User: How can a nanobody grip a largely helical surface that mixes oily side chains with charged and polar ones? The target is Surfeit locus protein 2 from flowering plants (Mesangiospermae), possibly just one domain of it.

Target: MAKKEEEENKGKEGGNLLGPPTFKEIDNGRFKCLETGHELLAHAMDSYAQSKHCRLGLIDAALTQNKPPLNMFKQDPLCRSKLICKLTGVTVNKSEEHIWKHINGKRFLSKLEQKEAEKETPNGMVEEKSEQTPQKNVKA

Starting nanobody: EVQLVESGGGQVETGGSLRLSCQASGSTSSILFMAWFRQRPGKEREFVATIWMGGGLTTYGSSVKGRFTISRDNAKSTVYLQMNSLKPEDTAVYYCYAFIGDGVSWGQGTQVTVSS

In silico complex, binder last:
Amino acid sequence: MAKKEEEENKGKEGGNLLGPPTFKEIDNGRFKCLETGHELLAHAMDSYAQSKHCRLGLIDAALTQNKPPLNMFKQDPLCRSKLICKLTGVTVNKSEEHIWKHINGKRFLSKLEQKEAEKETPNGMVEEKSEQTPQKNVKA
Amino acid sequence: EVQLVESGGGQVETGGSLRLSCQASGSTSSILFMAWFRQRPGKEREFVATIWMGGGLTTYGSSVKGRFTISRDNAKSTVYLQMNSLKPEDTAVYYCYAFIGDGVSWGQGTQVTVSS
Repeated sequence: MAKKEEEENKGKEGGNLLGPPTFKEIDNGRFKCLETGHELLAHAMDSYAQSKHCRLGLIDAALTQNKPPLNMFKQDPLCRSKLICKLTGVTVNKSEEHIWKHINGKRFLSKLEQKEAEKETPNGMVEEKSEQTPQKNVKA
Repeated sequence: EVQLVESGGGQVETGGSLRLSCQASGSTSSILFMAWFRQRPGKEREFVATIWMGGGLTTYGSSVKGRFTISRDNAKSTVYLQMNSLKPEDTAVYYCYAFIGDGVSWGQGTQVTVSS
């Protein structure tokens, strides 16, 4: 339940999409960010969690783990600062803010609706037909 | 806020089936997708399946694809995980997960034990 530092800022544009990093105490008041390997003292945890380095590290960890919502994206092989949405084909800046705007945007949501309308959708009531991204759901 | 309650866990023999349920309550209209994760003994929590609320798109972890099916009841804010062809390595605590965009919610977990 990590959400205290953001309650007043929920109106922001998804800058904390992936939530806080995971810190593990390693020794005598020192902590390690499990997603990035960065080590720090407790007083620096809040500022590090909001740092660009940490937020990019969280995105990279989620991509590697195929963790939603990053399972809908892949690293743009031609541009390190960009991602490609597997559903829409659109290139998105590699930041939580831009990922958030994309998955809440008309193009992404329309594409989701279009897939459901094309079929009775394998995900609603159909248990055997549900297919997803890593293979054939990504054909359109 | 969203609260999640899992049910349907239990013991089952290898090759058997089990159906997990997760009911969401609270601000459920804010949910972008729901998912199942699991934590096997001695392992870190791992992704199992996702279902997107705005189109029903599903995704699966490679170890469960073809055996597990995630589905939802559009009227009840409830998500299911049908687990077929169960193996001992599927023994884990299964957690329901809801993604709200600016936050996440986890359920308390339900134990699944697959005996040889």

Model: It needs to cover the oily groups while leaving polar ones a partner or access to water. All structures and binding outcomes here are computed, not measured. Numbering runs sequentially along each chain, not by an antibody scheme, and residues belong to the binder unless marked as the target's.

User: Classify G54->R in CDR2 with G101->P in CDR3: affinity-enhancing, affinity-reducing, or neutral?

Model: The glycines' contacts are unknown, since the start has no reliable docking. The pair is predicted to be strongly affinity-enhancing. R54 lies against target L109, L112 and E113, forming a salt bridge with the glutamate. P101 rests on target W100 and hydrogen-bonds to it through the backbone. Charge pairing and a stiffer loop may both help. This design becomes the parent, the base for further swaps.

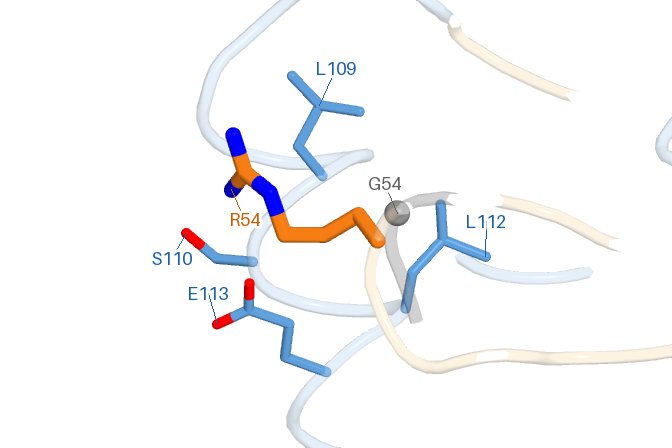
G54->R beside target L109, L112 and E113, with the old residue gray, the new one orange and the target blue. Each close-up shows one of several predicted models, with close polar atoms joined by dashes; the text follows the consensus of the predictions, so the two can differ.

User: True or false: W52->Y with R54->F would outperform the parent.

Model: W52, in CDR2, touches target P69, M72, F108 and L112, while R54 holds the salt bridge. False, it is predicted to underperform badly. No dependable docking emerges, plausibly because a smaller ring and a lost charge weaken neighboring anchors.

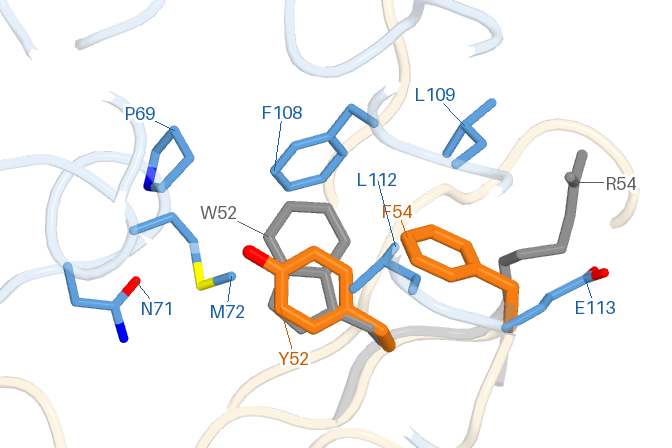
W52->Y and R54->F overlaid on the parent's placement, near target M72, F108, L112 and E113.

User: Is binding gained or reduced with F33->W?

Model: F33, in CDR1, sits against target P68 and P69. Predicted binding is sharply reduced, with no clear placement. Aromatic rings often suit prolines, but the larger indole may not fit here.

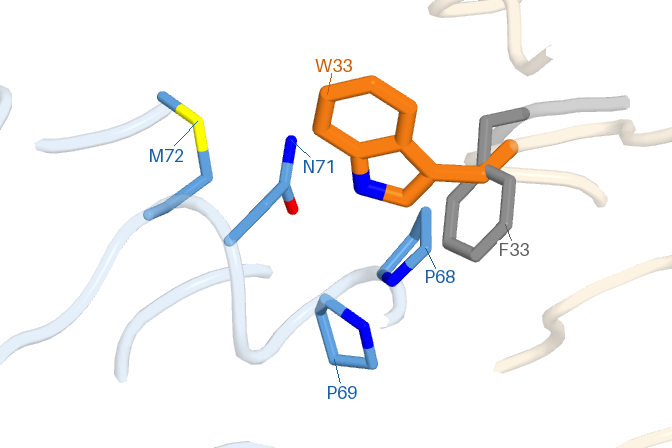
F33->W near target P68, P69, N71 and M72.

User: Quick sanity check on W52->L with R54->S: gain, loss, or wash?

Model: These residues cover the oily patch around target L112 and pair with target E113. A large predicted loss, leaving the docking uncertain. Leucine probably cannot replace a broad ring, nor serine a long, charged side chain, though their effects aren't separated.

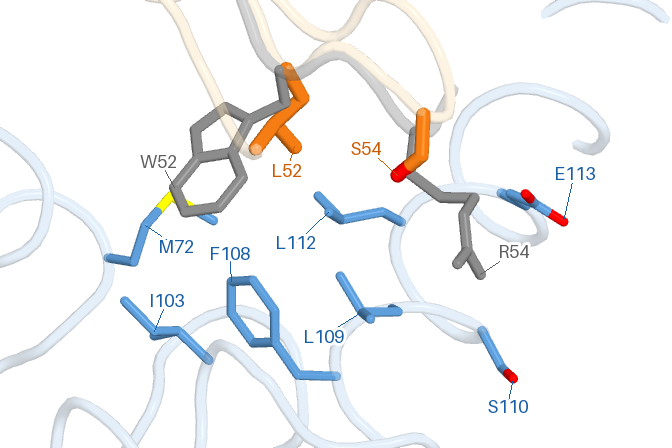
W52->L and R54->S overlaid on the parent's placement, near target M72, F108, L112 and E113.

User: How would you classify T50->D for affinity?

Model: T50, in CDR2, touches target P68. The swap is affinity-enhancing in the prediction and enters the parent. D50 keeps that contact and hydrogen-bonds to target N71, while the binder shifts and T59 loses its own bond to that asparagine. The carboxylate may be the better partner for the amide.

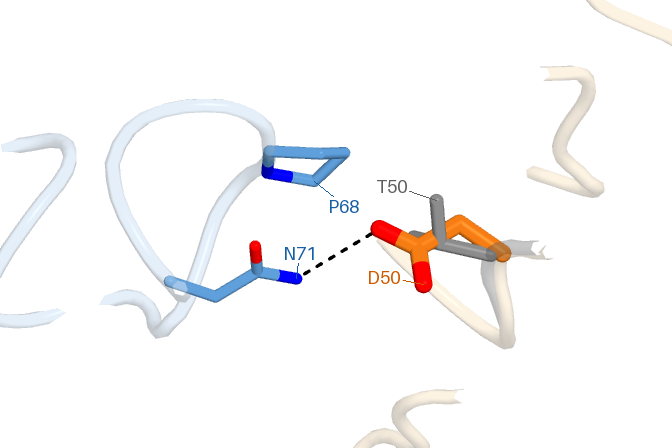
T50->D beside target P68 and N71, with the old binder overlaid on the new placement.

User: True or false: L32->V would bind better than the parent.

Model: L32, in CDR1, only grazes target I103 and N104. False, the two are expected to roughly tie, so L32 stays. The binder moves and V32 meets target W100, perhaps trading one modest contact for another.

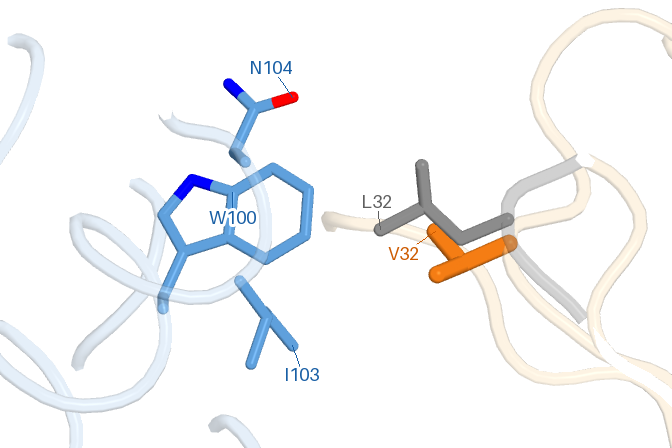
L32->V near target W100, I103 and N104.

User: Do W52->F and R54->S gain or reduce binding?

Model: W52 now touches target M72, I103, F108 and L112, and R54 still pairs with target E113. Computed binding is greatly reduced, without a settled placement. Keeping an aromatic ring at 52 apparently isn't enough when the arginine also goes.

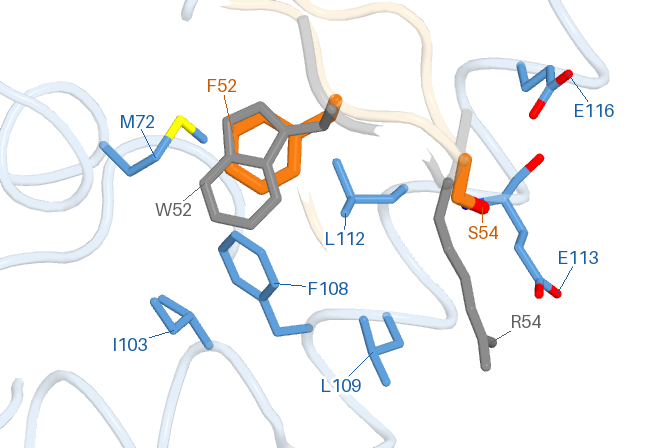
W52->F and R54->S near target M72, I103, F108, L112 and E113.

User: D50->T with G56->R: gain, loss, or wash?

Model: D50 touches target P68 and bonds to target N71; G56, in CDR2, has no consistent partner. A large predicted loss. T50 keeps only the proline contact. R56 forms a salt bridge and backbone hydrogen bond with target E116 but approaches positive target K119, and the shifted R54 no longer rests against target E113. The lost interactions and repulsion may outweigh the new bridge.

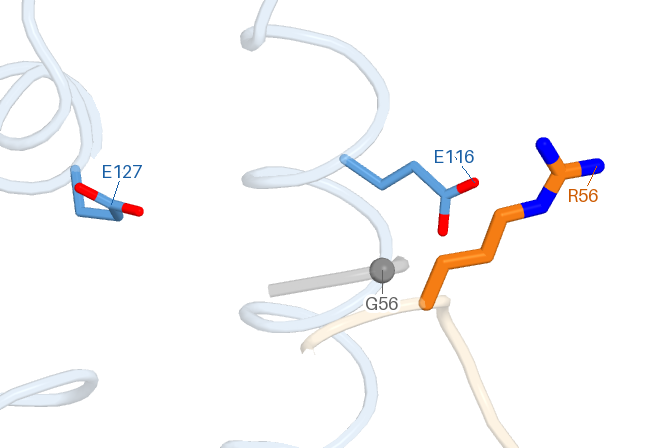
G56->R with target E116 and E127.

User: Classify the effect of L32->Q with R54->P on affinity.

Model: L32 brushes target I103 and N104, while R54 spans target L109, L112 and E113. Strongly affinity-reducing, as modelled. The binder shifts, Q32 hydrogen-bonds to the backbone of target I103, and P54 reaches only target L112. Losing arginine's reach and charge is a likely cost.

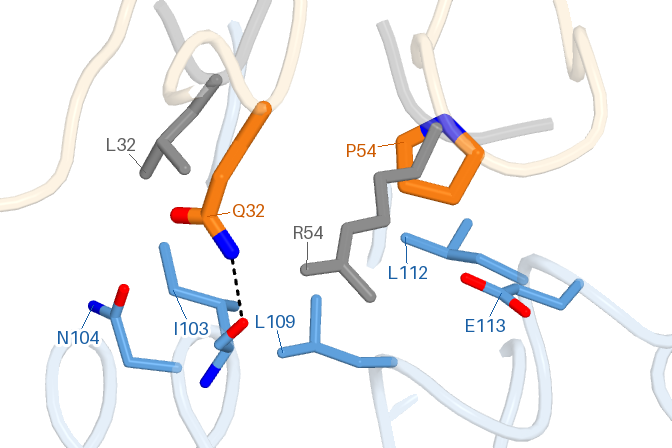
L32->Q and R54->P near target I103, N104, L109, L112 and E113.

User: True or false: F99->L with D102->N, both in CDR3, would beat the parent.

Model: F99 contacts target L17 and I103, and D102 sits near the like-charged target E13. False, the prediction is about a tie, and the parent stays. After a shift, L99 touches target L17 and W100, and N102 skims that tryptophan. Relieved repulsion might offset a lost ring, or neither may matter much.

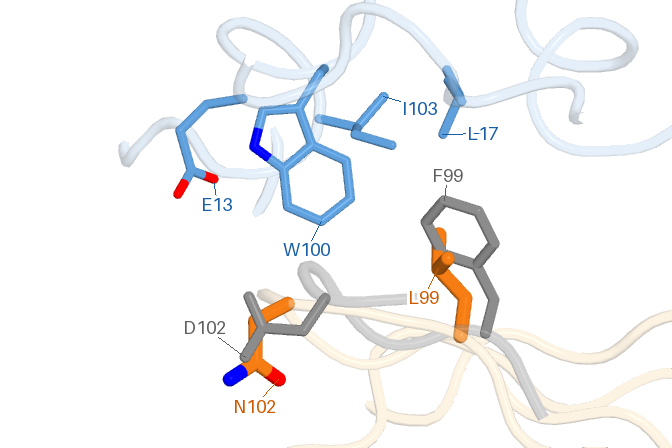
F99->L and D102->N near target E13, L17, W100 and I103.

User: Is binding gained or reduced with G55->A and L57->F in CDR2?

Model: G55 lightly meets target L112 and E116; L57 lies against target M72 and L112. Much reduced, by prediction. The binder repositions, with A55 against target L112 and F57 keeping only target M72. Added bulk at either position may displace the loop.

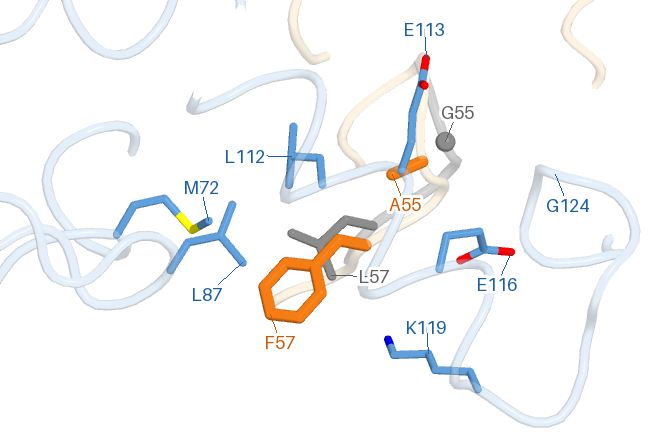
G55->A and L57->F near target M72, L87, L112 and E116.

User: Quick check on G55->L alone: gain, loss, or wash?

Model: The glycine just skirts the helix carrying target L112 and E116. A heavy predicted loss, with no trustworthy docking. This suggests that position 55 needs glycine's small size or backbone freedom.

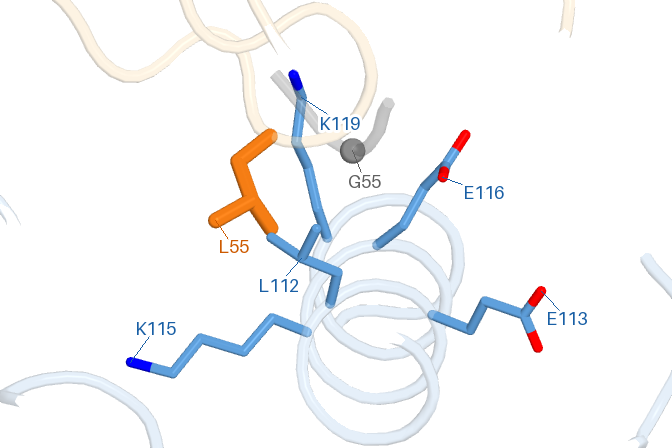
G55->L near target L112, K115, E116 and K119.

User: Is W52->F with L57->I affinity-enhancing, affinity-reducing, or neutral?

Model: Both old residues touch target M72 and L112, and W52 also reaches target I103 and F108. The pair is predicted to be strongly affinity-reducing. F52 loses target I103, while I57 keeps its partners and adds target K115. The smaller ring may underfill the patch, though isoleucine's branching could also contribute.

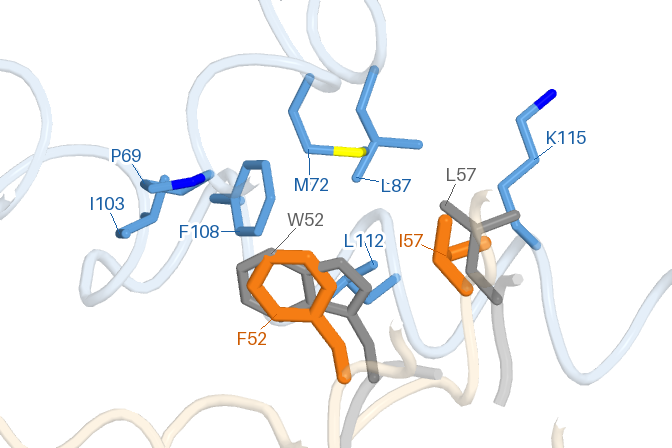
W52->F and L57->I near target M72, I103, F108, L112 and K115.

User: True or false: G55->N with F99->L would outperform the parent.

Model: G55 grazes target L112 and E116, and F99 leans on target L17 and I103. False, it is expected to fall far short, and its placement is unresolved. Position 55 is the likelier cause, since leucine there fares poorly, whereas F99->L is tolerated alongside D102->N.

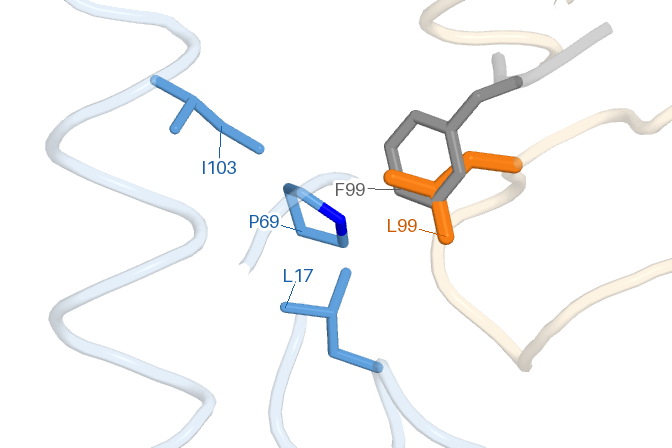
F99->L near target L17, P69 and I103.

User: Is binding gained or reduced with T59->G and I100->L?

Model: T59, in CDR2, touches target N71; I100, in CDR3, has no lasting target contact. Predicted binding is gained, and both swaps join the parent. G59 only brushes target N66 and N71, and L100 still lacks a steady partner. As the binder resettles, F47 meets target N66, the G55 backbone bonds to target K119, and R72 forms a salt bridge with target E116, while R54 leaves target L109. The swapped residues' own contacts don't explain the gain, which may come from this repositioning.

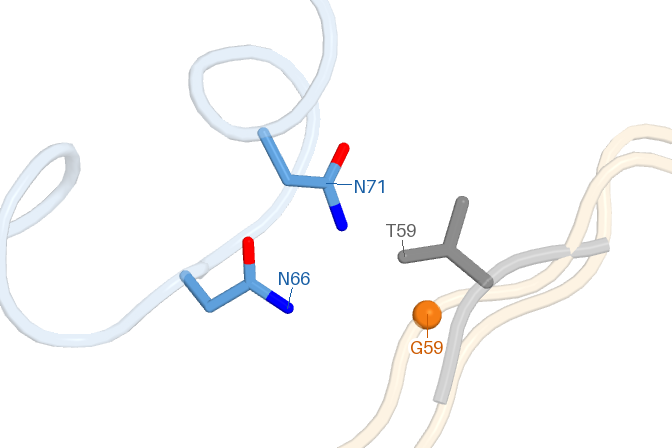
T59->G beside target N66 and N71.

User: Sanity check on D50->T with P101->G: gain, loss, or wash?

Model: D50 engages target P68 and N71; P101 touches target N104 and bonds to target W100. A large computed loss. T50 keeps the proline contact and G101 the backbone bond, but neither holds its asparagine, and G55 loses its bond to target K119. Weaker polar anchoring and a looser CDR3 may share the blame.

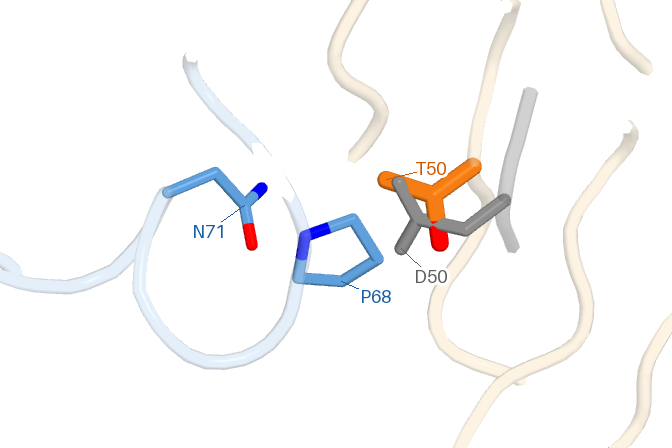
D50->T beside target P68 and N71.

User: Which design is best overall, and what does this target want?

Model: The best carries G54->R, G101->P, T50->D, T59->G and I100->L. It is predicted to bind far better than the start, with a confidently modelled interface.

Final nanobody: EVQLVESGGGQVETGGSLRLSCQASGSTSSILFMAWFRQRPGKEREFVADIWMRGGLTGYGSSVKGRFTISRDNAKSTVYLQMNSLKPEDTAVYYCYAFLPDGVSWGQGTQVTVSS

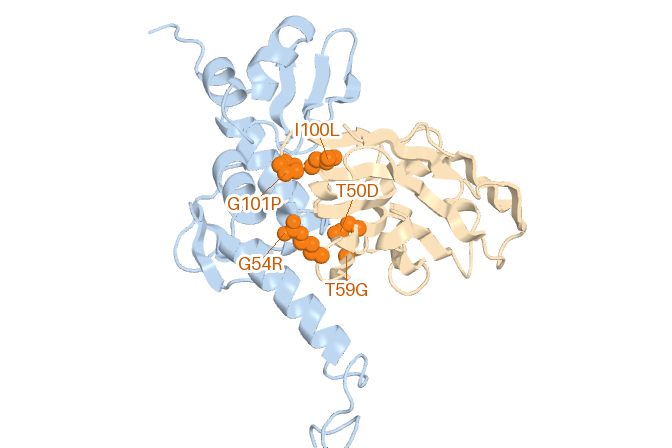
The final complex, with the target pale blue, the binder pale orange and side chains that differ from the start as orange spheres.

The predictions favor an aromatic center: W52 across target P69, M72, I103, F108 and L112, and F33 against target P68 and P69. Around it they favor an acceptor, D50, for target N71 and a long cation, R54, for target E113. In CDR3, P101 meets target W100 and N104, while a hydrophobic residue at 99 covers target L17. The framework takes part too, with F37, F47 and Y60 along the target's N66 to P68 loop and R72 paired with target E116.

They favor keeping glycine at 55 and disfavor enlarging F33, shrinking W52 or replacing R54, although the evidence for positions 52, 54 and 101 comes only from paired swaps. Positions 32, 99 and 102 appear more tolerant of conservative changes.